The binder, a nanobody, covers a mostly helical surface of an HPt domain-containing protein from Bacteroidota, where methionines and other hydrophobic side chains lie among polar ones.

Target sequence: MTPTSHHIDLTYLKNMSGENNELIIEMINIYKAQIPEFIEIMKKGVDDTDWEALASIAHKAKSSVAIMGISYLSEALKEMEVRAKAKTDLETIIMYVADFERICLQSIVELDEAVKNLK

Starting nanobody: QVQLAESGGGLVQPGGSLRLSCSASGGTFDVLGYGWYRQAPGKQRELVASILNGPDADTNYADSVKGRFTISRDNVEKRVYLEMNNLKPEDTAVYYCNALAYLSLYWGQGTQVTVSS

Co-folded model of the target and the binder:
């Protein structure tokens, strides 16, 4: 594990908030609070081969990671949603879910460090 | 779901003015702020201006448009405007309305602005 991995880009959030640090921190906290639930829903969707649930959660999570500037996951979730709607390529969806968990958990460490600098 | 609809784009000569409008429609949502972005062919989408919904209505502008463009909003009508003055050929792009909500973001379809002699 490298603590120097960098998945986030807060440019969008800073631009839209007018660099309002209290709002930025609030948005980060909401993201962090939602990630465990998103992961749980995705894993259950894979276990149950629940295409509708997978499409729905991919759509919802895409916005959350896009706000945090995690571009790879934005694209992965877009591809996951497409495949889930087509009811195909579960093996690829499993890879996207694994990437989502790994990168989102790493992103929380990155966001915690970024919050220290927002004061 | 929130839907955003832009209007006001068009062809204008250098030095001219345009006013873009964005309306939000759909179900109830908790929008925190709005932005205007633009994308010229072959370039990345970039911020033009943003405005928060809070009582202070904090704004942010790209350096390239400061003093020429003004973002504003109408809280009652749920509209966001971009007043563009002293337009330059470099301002030619598709302009997109953006809305930020908790855990969600929304984009409009875009409106073309062309600044040409």
């Amino acid at each position: 594990m490298t603590p120097t991995s960098h998945h986030i880009d807060l440019t969008y959030l800073k631009n839209m908030s007018g660099e309002n640090n209290e709002l930025i921190i609030e948005m980060i906290n909401i993201y962090k609070a939602q990630i465990p639930e998103f992961i749980e829903i995705m894993k259950k969707g894979v276990d149950d081969t629940d295409w509708e649930a997978l499409a729905s959660i991919a759509h919802k999570a895409k916005s959350s990671v896009a706000i945090m500037g995690i571009s790879y996951l934005s694209e992965a979730l877009k591809e996951m949603e497409v495949r889930a709607k087509a009811k195909t390529d579960l093996e690829t969806i499993i890879m996207y879910v694994a990437d989502f968990e790994r990168i989102c958990l790493q992103s929380i460490v990155e966001l915690d460090e970024a919050v220290k600098n927002l004061k | 779901q929130v839907q955003l609809a832009e209007s006001g784009g068009g062809l204008v000569q250098p030095g001219g003015s345009l006013r873009l409008s964005c309306s939000a429609s759909g179900g109830t949502f908790d929008v925190l702020g709005y932005g205007w972005y633009r994308q010229a062919p072959g370039k990345q989408r970039e911020l033009v201006a943003s405005i928060l919904n809070g009582p202070d209505a904090d704004t942010n502008y790209a350096d390239s448009v400061k003093g020429r463009f003004t973002i504003s909003r109408d809280n009652v009508e749920k509209r966001v405007y971009l007043e563009m003055n002293n337009l330059k050929p470099e301002d030619t792009a598709v302009y997109y309305c953006n809305a930020l909500a908790y855990l969600s973001l929304y984009w409009g379809q875009g409106t073309q602005v062309t600044v040409s002699s």

Numbering is sequential along each chain, not by antibody convention, and residues are the binder's unless assigned to the target. In CDR3, L100 rests against target Y12, M16, M27 and I67, while N98 and Y102 hydrogen-bond to target Y12 and E26, respectively. S50 in CDR2 and framework N60 hydrogen-bond to the backbone of target N15.

However plausible, all structures and binding effects here are computed, not measured. Each variant is made from and compared with the parent sequence, the best design so far, and only improvements are carried forward.

## Variant 1

Problem: Does A101Y improve binding, or is it a liability?

Solution: It's predicted to be a serious liability. A101 in CDR3 only grazes target M27 and I67, and with tyrosine no reliable complex emerges. The loop may lack room for a ring.

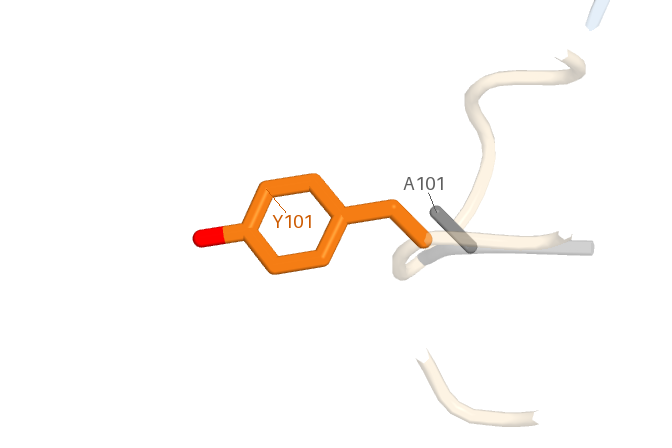
A101Y, with the old side chain gray and the new orange; target residues, blue in other close-ups, are too distant to appear. These views use one predicted model apiece and draw its polar contacts as dashes; the text counts only contacts that most of the models share.

## Variant 2

Problem: Would L100F/L103S/S104K be a stronger or a weaker candidate for binding the target?

Solution: Much weaker, by prediction. In the parent sequence, L100 fills a hydrophobic patch, L103 meets target Q34, and S104 skims target S63 and I67. The variant cannot be placed reliably. Phenylalanine may crowd the patch, but its effect is not isolated.

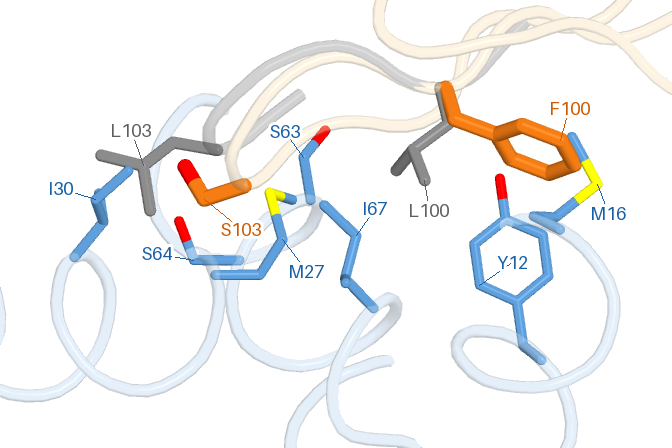
L100F/L103S overlaid on the parent pose, near target Y12, M16, M27 and I67.

## Variant 3

Problem: Does Y34L bind the target more tightly than the parent sequence does?

Solution: No, less tightly, as modelled. Both side chains at this CDR1 position only brush target M16, so the contacts don't explain the loss.

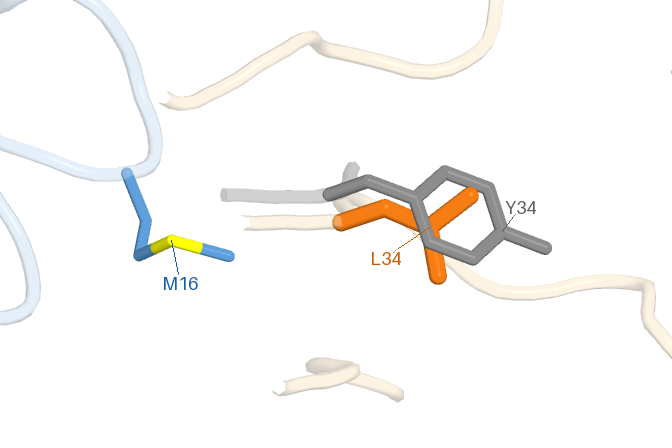
Y34L beside target M16.

## Variant 4

Problem: Is G35S/S50E/L103G an improvement over the parent sequence?

Solution: No, predicted binding takes a large step backward. G35 and S50 lie by target M16, S50 bonds to target N15, and L103 touches target Q34. No dependable pose remains, perhaps because glutamate is too long and charged for serine's place, though any of the three could contribute.

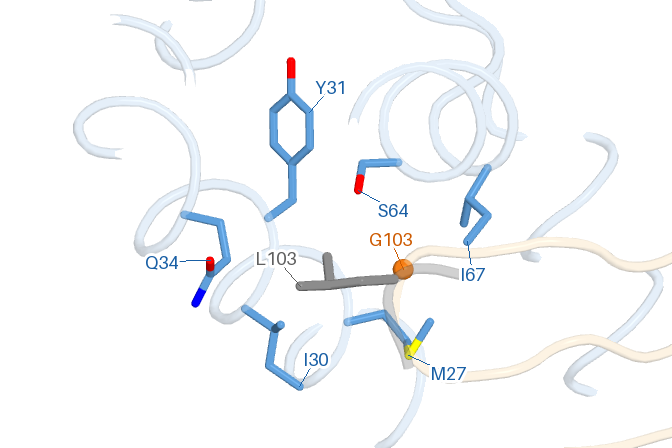
L103G overlaid on the parent pose, near target I30, Y31 and Q34.

## Variant 5

Problem: Does L52V/Y102W affect how the nanobody binds?

Solution: It seems to: predicted binding improves, and this becomes the parent sequence. W102 gives up tyrosine's hydrogen bond but keeps touching target E26, M27 and I30. It also reaches target L23, which the shorter V52 releases while staying on target S17.

Elsewhere, L32 gains target L23 and L103 gains target M27 and Y31, while S50 leaves target M16 and N60 loses its hydrogen bond. The broader ring plausibly suits this largely hydrophobic stretch, but neither substitution is tested alone.

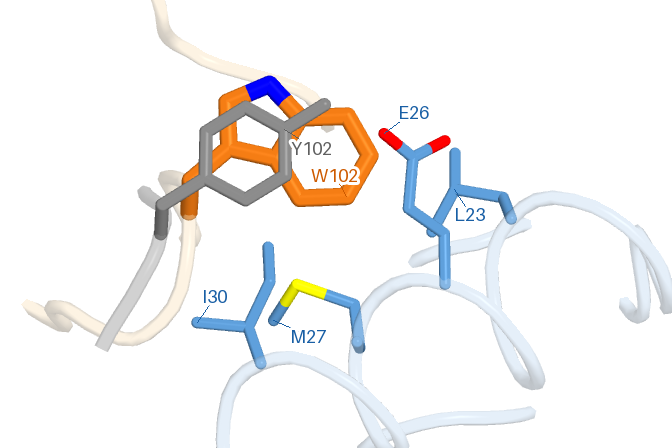
Y102W with target L23, E26, M27 and I30.

## Variant 6

Problem: G33A/Y34W and the parent sequence bind about equally. True or false?

Solution: True, by prediction, so neither substitution is kept. Alanine's methyl group settles against target M16, which glycine hardly reaches, and position 34 stays peripheral. S50 regains target M16, but L32 loses target L23 and L103 loses target M27, possibly cancelling the gains.

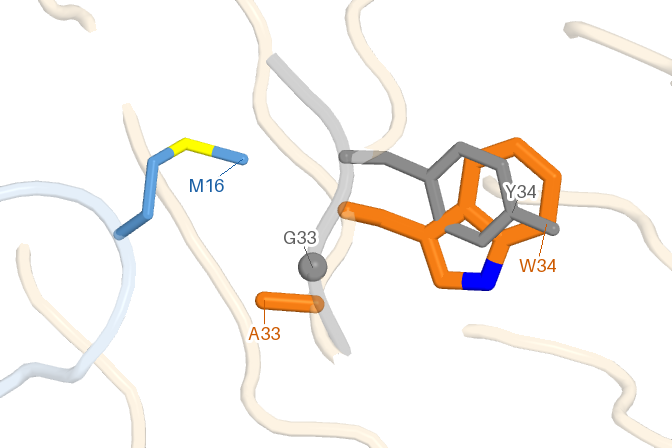
G33A/Y34W beside target M16.

## Variant 7

Problem: Does L32I/N98F/L100I improve binding, or is it a liability?

Solution: It's a major predicted liability, leaving no trustworthy pose. Phenylalanine cannot reproduce N98's hydrogen bond to target Y12, and isoleucine may fit less well where L32 meets target L23 or L100 meets target Y12, M16 and I67. These effects cannot be separated.

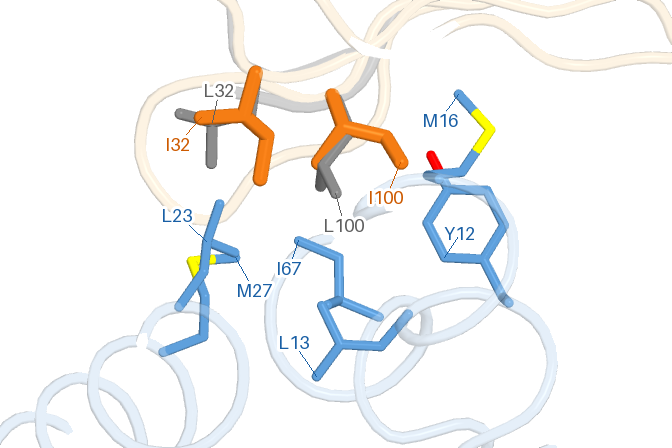
L32I/L100I overlaid on the parent pose, near target Y12, M16, L23 and I67.

## Variant 8

Problem: Would L100R/L105V be a stronger or a weaker candidate?

Solution: Far weaker, the prediction suggests, with no settled binding mode. Both leucines lean on target Y12 and I67, and L105 also covers target S63 and A66. Arginine would bring charge into greasy surroundings while valine shortens the reach; either could hurt.

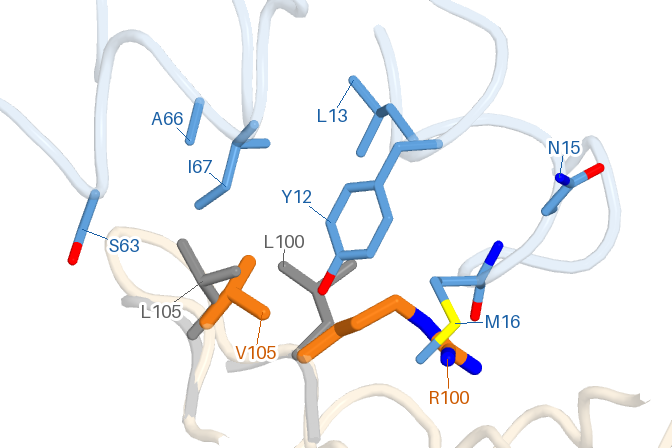
L100R/L105V overlaid on the parent pose, near target Y12, M16, A66 and I67.

## Variant 9

Problem: Does L100E bind more tightly than the parent sequence does?

Solution: No, it is expected to bind far less tightly. Replacing just this leucine, which lies against target Y12, M16 and I67, leaves no credible complex. The likely cost is stripping water from a carboxylate with no positive partner in the patch.

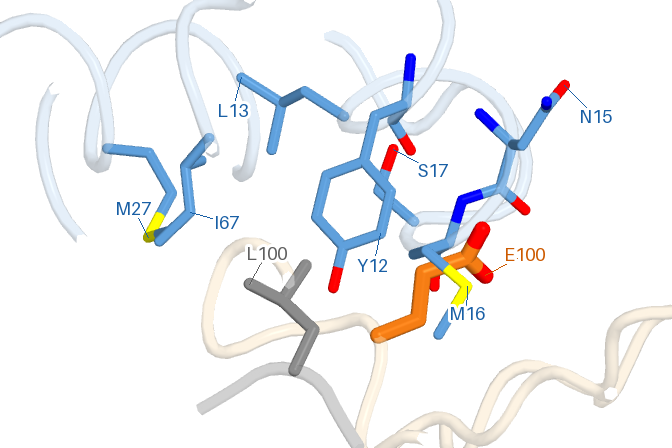
L100E overlaid on the parent pose, near target Y12, M16, M27 and I67.

## Variant 10

Problem: Is G33P/Y34W an improvement over the parent sequence?

Solution: No, it's a large step backward in computed binding. Both original residues merely graze target M16, yet the pose becomes uncertain. Since G33A/Y34W is tolerated, proline is the likely cause, perhaps because its ring constrains the CDR1 backbone.

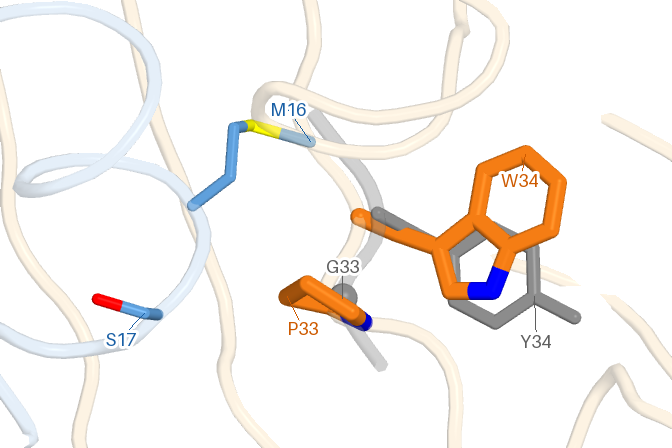
G33P/Y34W overlaid on the parent pose, near target M16 and S17.

## Variant 11

Problem: Does L103D affect how the nanobody binds?

Solution: It seems to: modelled binding improves, and D103 enters the parent sequence. Leucine's contacts with target M27, I30 and Y31 give way to a hydrogen bond with target Q34. Aspartate can accept such a bond from glutamine's amide, suggesting that this spot welcomes a polar group.

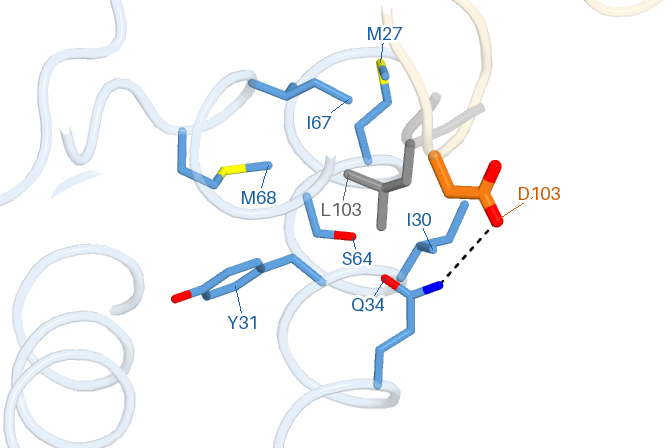
L103D with target M27, I30, Y31 and Q34.

## Variant 12

Problem: W102F/D103T and the parent sequence bind about equally. True or false?

Solution: True, as computed, so the parent sequence stands. Phenylalanine keeps target L23 and I30 but loses target E26 and M27, and threonine drops the hydrogen bond to target Q34. The contacts don't reveal why these losses cost so little.

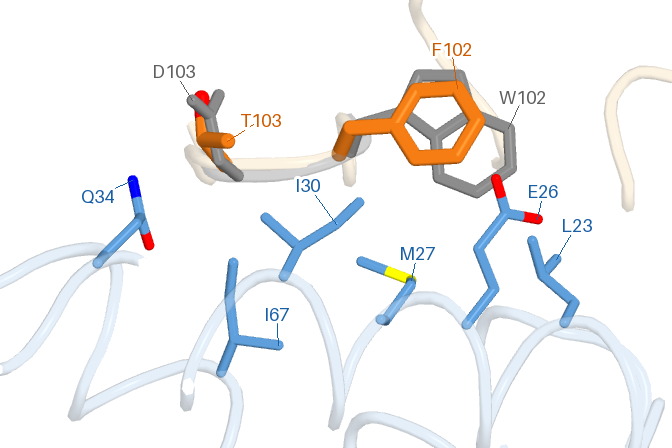
W102F/D103T with target L23, E26, M27, I30 and Q34.

## Variant 13

Problem: Does V52I improve binding, or is it a liability?

Solution: It's a predicted liability. Valine only skims target M16, S17 and G18, whereas isoleucine rests on target S17. The added contact leaves the decline unexplained: touching more need not mean fitting better.

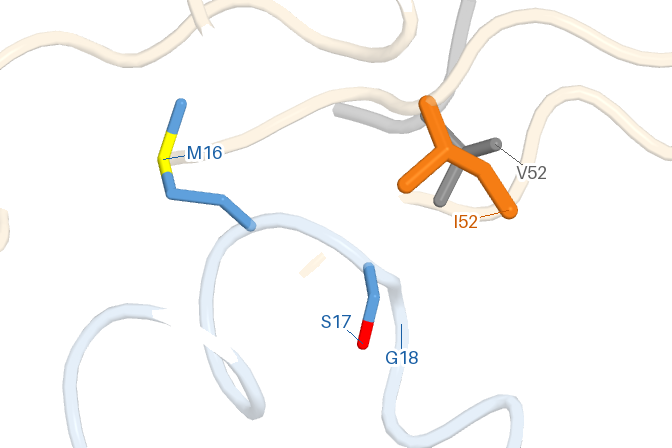
V52I with target M16, S17 and G18.

## Variant 14

Problem: Would G33A/V52L/D103T be a stronger or a weaker candidate?

Solution: Stronger, by prediction, and all three substitutions join the parent sequence. A33 and the restored L52 turn glancing contacts into packing against target M16 and S17, respectively, while T103 forgoes the bond to target Q34. S50 also regains target M16, and N60 bonds again to the backbone of target N15.

A closer fit along this stretch may explain the gain. No single substitution earns the credit, and G33A and D103T each also appear in neutral pairs.

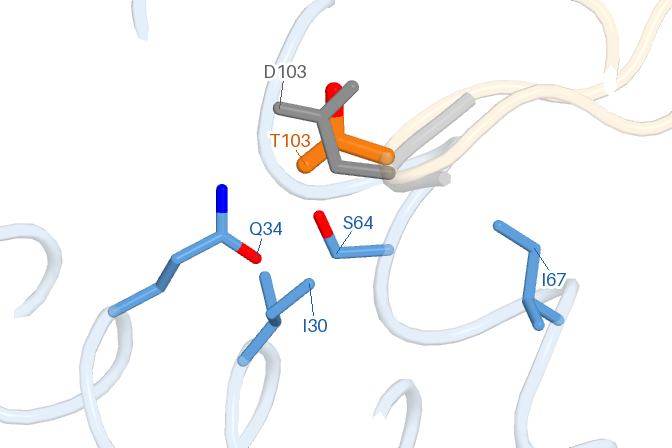
D103T with target I30, Q34, S64 and I67.

## Variant 15

Problem: Does S50F/L100S/T103Q bind more tightly than the parent sequence does?

Solution: No, far less tightly in the model, with no convincing pose. Phenylalanine replaces a small hydrogen-bonding partner of target N15, and serine is probably too small and polar for L100's patch. T103 has little contact to lose, but blame cannot be apportioned.

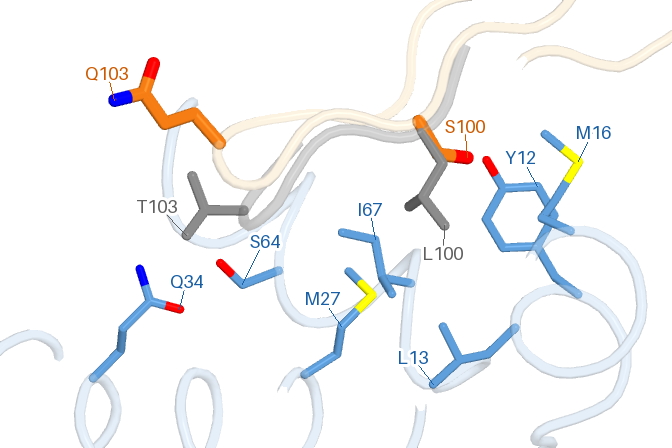
L100S/T103Q overlaid on the parent pose, near target Y12, M16, Q34 and I67.

## Variant 16

Problem: Is G35R/T103D an improvement over the parent sequence?

Solution: No, predicted binding falls sharply, and no reliable arrangement emerges. G35 lightly touches target M16, and T103 sits loosely near target Q34. Because aspartate is favorable in variant 11, suspicion falls on arginine, which may not fit in glycine's space.

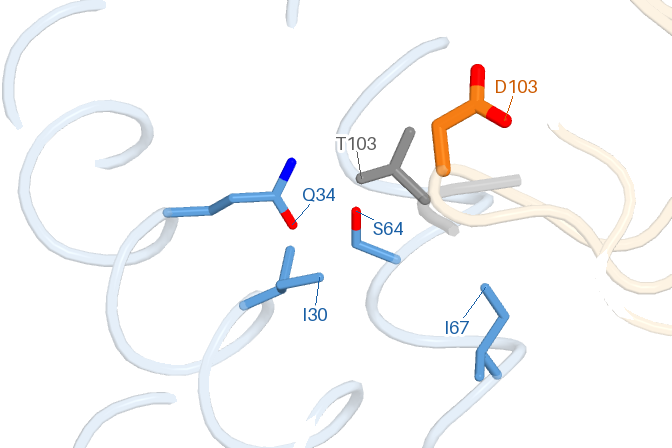
T103D overlaid on the parent pose, near target I30, Q34, S64 and I67.

## Variant 17

Problem: Does L32F/L52I affect how the nanobody binds?

Solution: It seems to: computed binding weakens. Position 32 still meets target M27 and position 52 still meets target S17, so the contacts offer no explanation. Variant 13 makes isoleucine suspect, although phenylalanine may contribute.

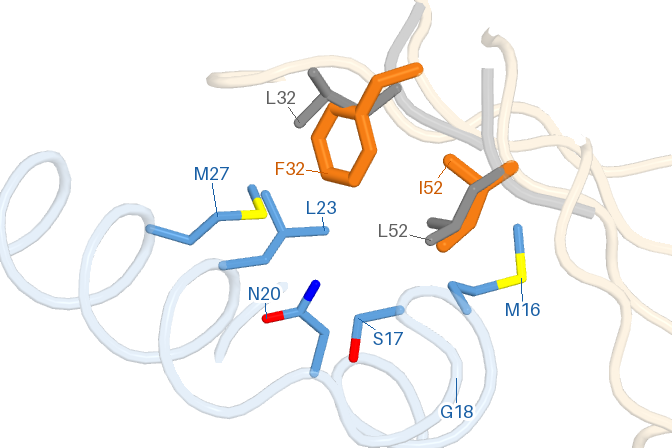
L32F/L52I with target M16, S17, L23 and M27.

## Variant 18

Problem: Y34F/L100Q/T103K and the parent sequence bind about equally. True or false?

Solution: False; the variant is predicted to bind far worse, and its placement is uncertain. Y34 and T103 hardly engage the target, whereas L100 nestles among target Y12, M16, M27 and I67. A polar amide there is a plausible cause, though it is not tested alone.

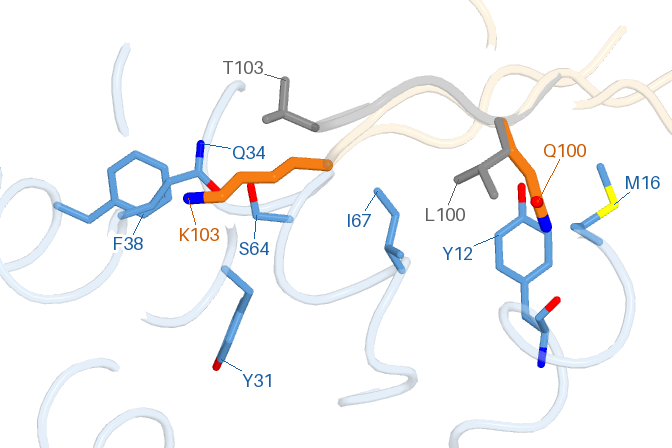
L100Q/T103K overlaid on the parent pose, near target Y12, M16, Q34 and I67.

## What the target asks of a binder

The best design overall is variant 14, which carries G33A/Y102W/L103T relative to the start. It is predicted to bind far better than the starting nanobody, through a confidently modelled interface.

Final sequence: QVQLAESGGGLVQPGGSLRLSCSASGGTFDVLAYGWYRQAPGKQRELVASILNGPDADTNYADSVKGRFTISRDNVEKRVYLEMNNLKPEDTAVYYCNALAWTSLYWGQGTQVTVSS

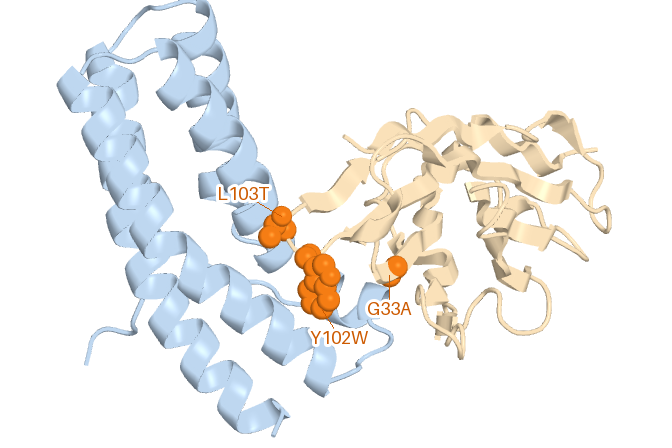
The final complex, with the target pale blue, the binder pale orange and side chains that differ from the start as orange spheres.

The predictions favor a hydrophobic core in which L100, supported by L32, Y37 and L105, covers target Y12, M16, M27 and I67. Every variant replacing L100 fares far worse, although only glutamate is tested alone. Around this core, compact polar residues supply hydrogen bonds: N98 to target Y12, and S50 and N60 to the backbone of target N15.

They also favor a combination of alanine at 33 against target M16, leucine at 52 against target S17, and an aromatic ring at 102 over target L23 and I30. Position 103 suits a short polar residue such as aspartate or threonine.

The predictions argue against charge at 100, tyrosine at 101, proline at 33, leucine at 34 and isoleucine at 52. On evidence from combined substitutions only, large side chains at 35, 50 and 98 are also best avoided.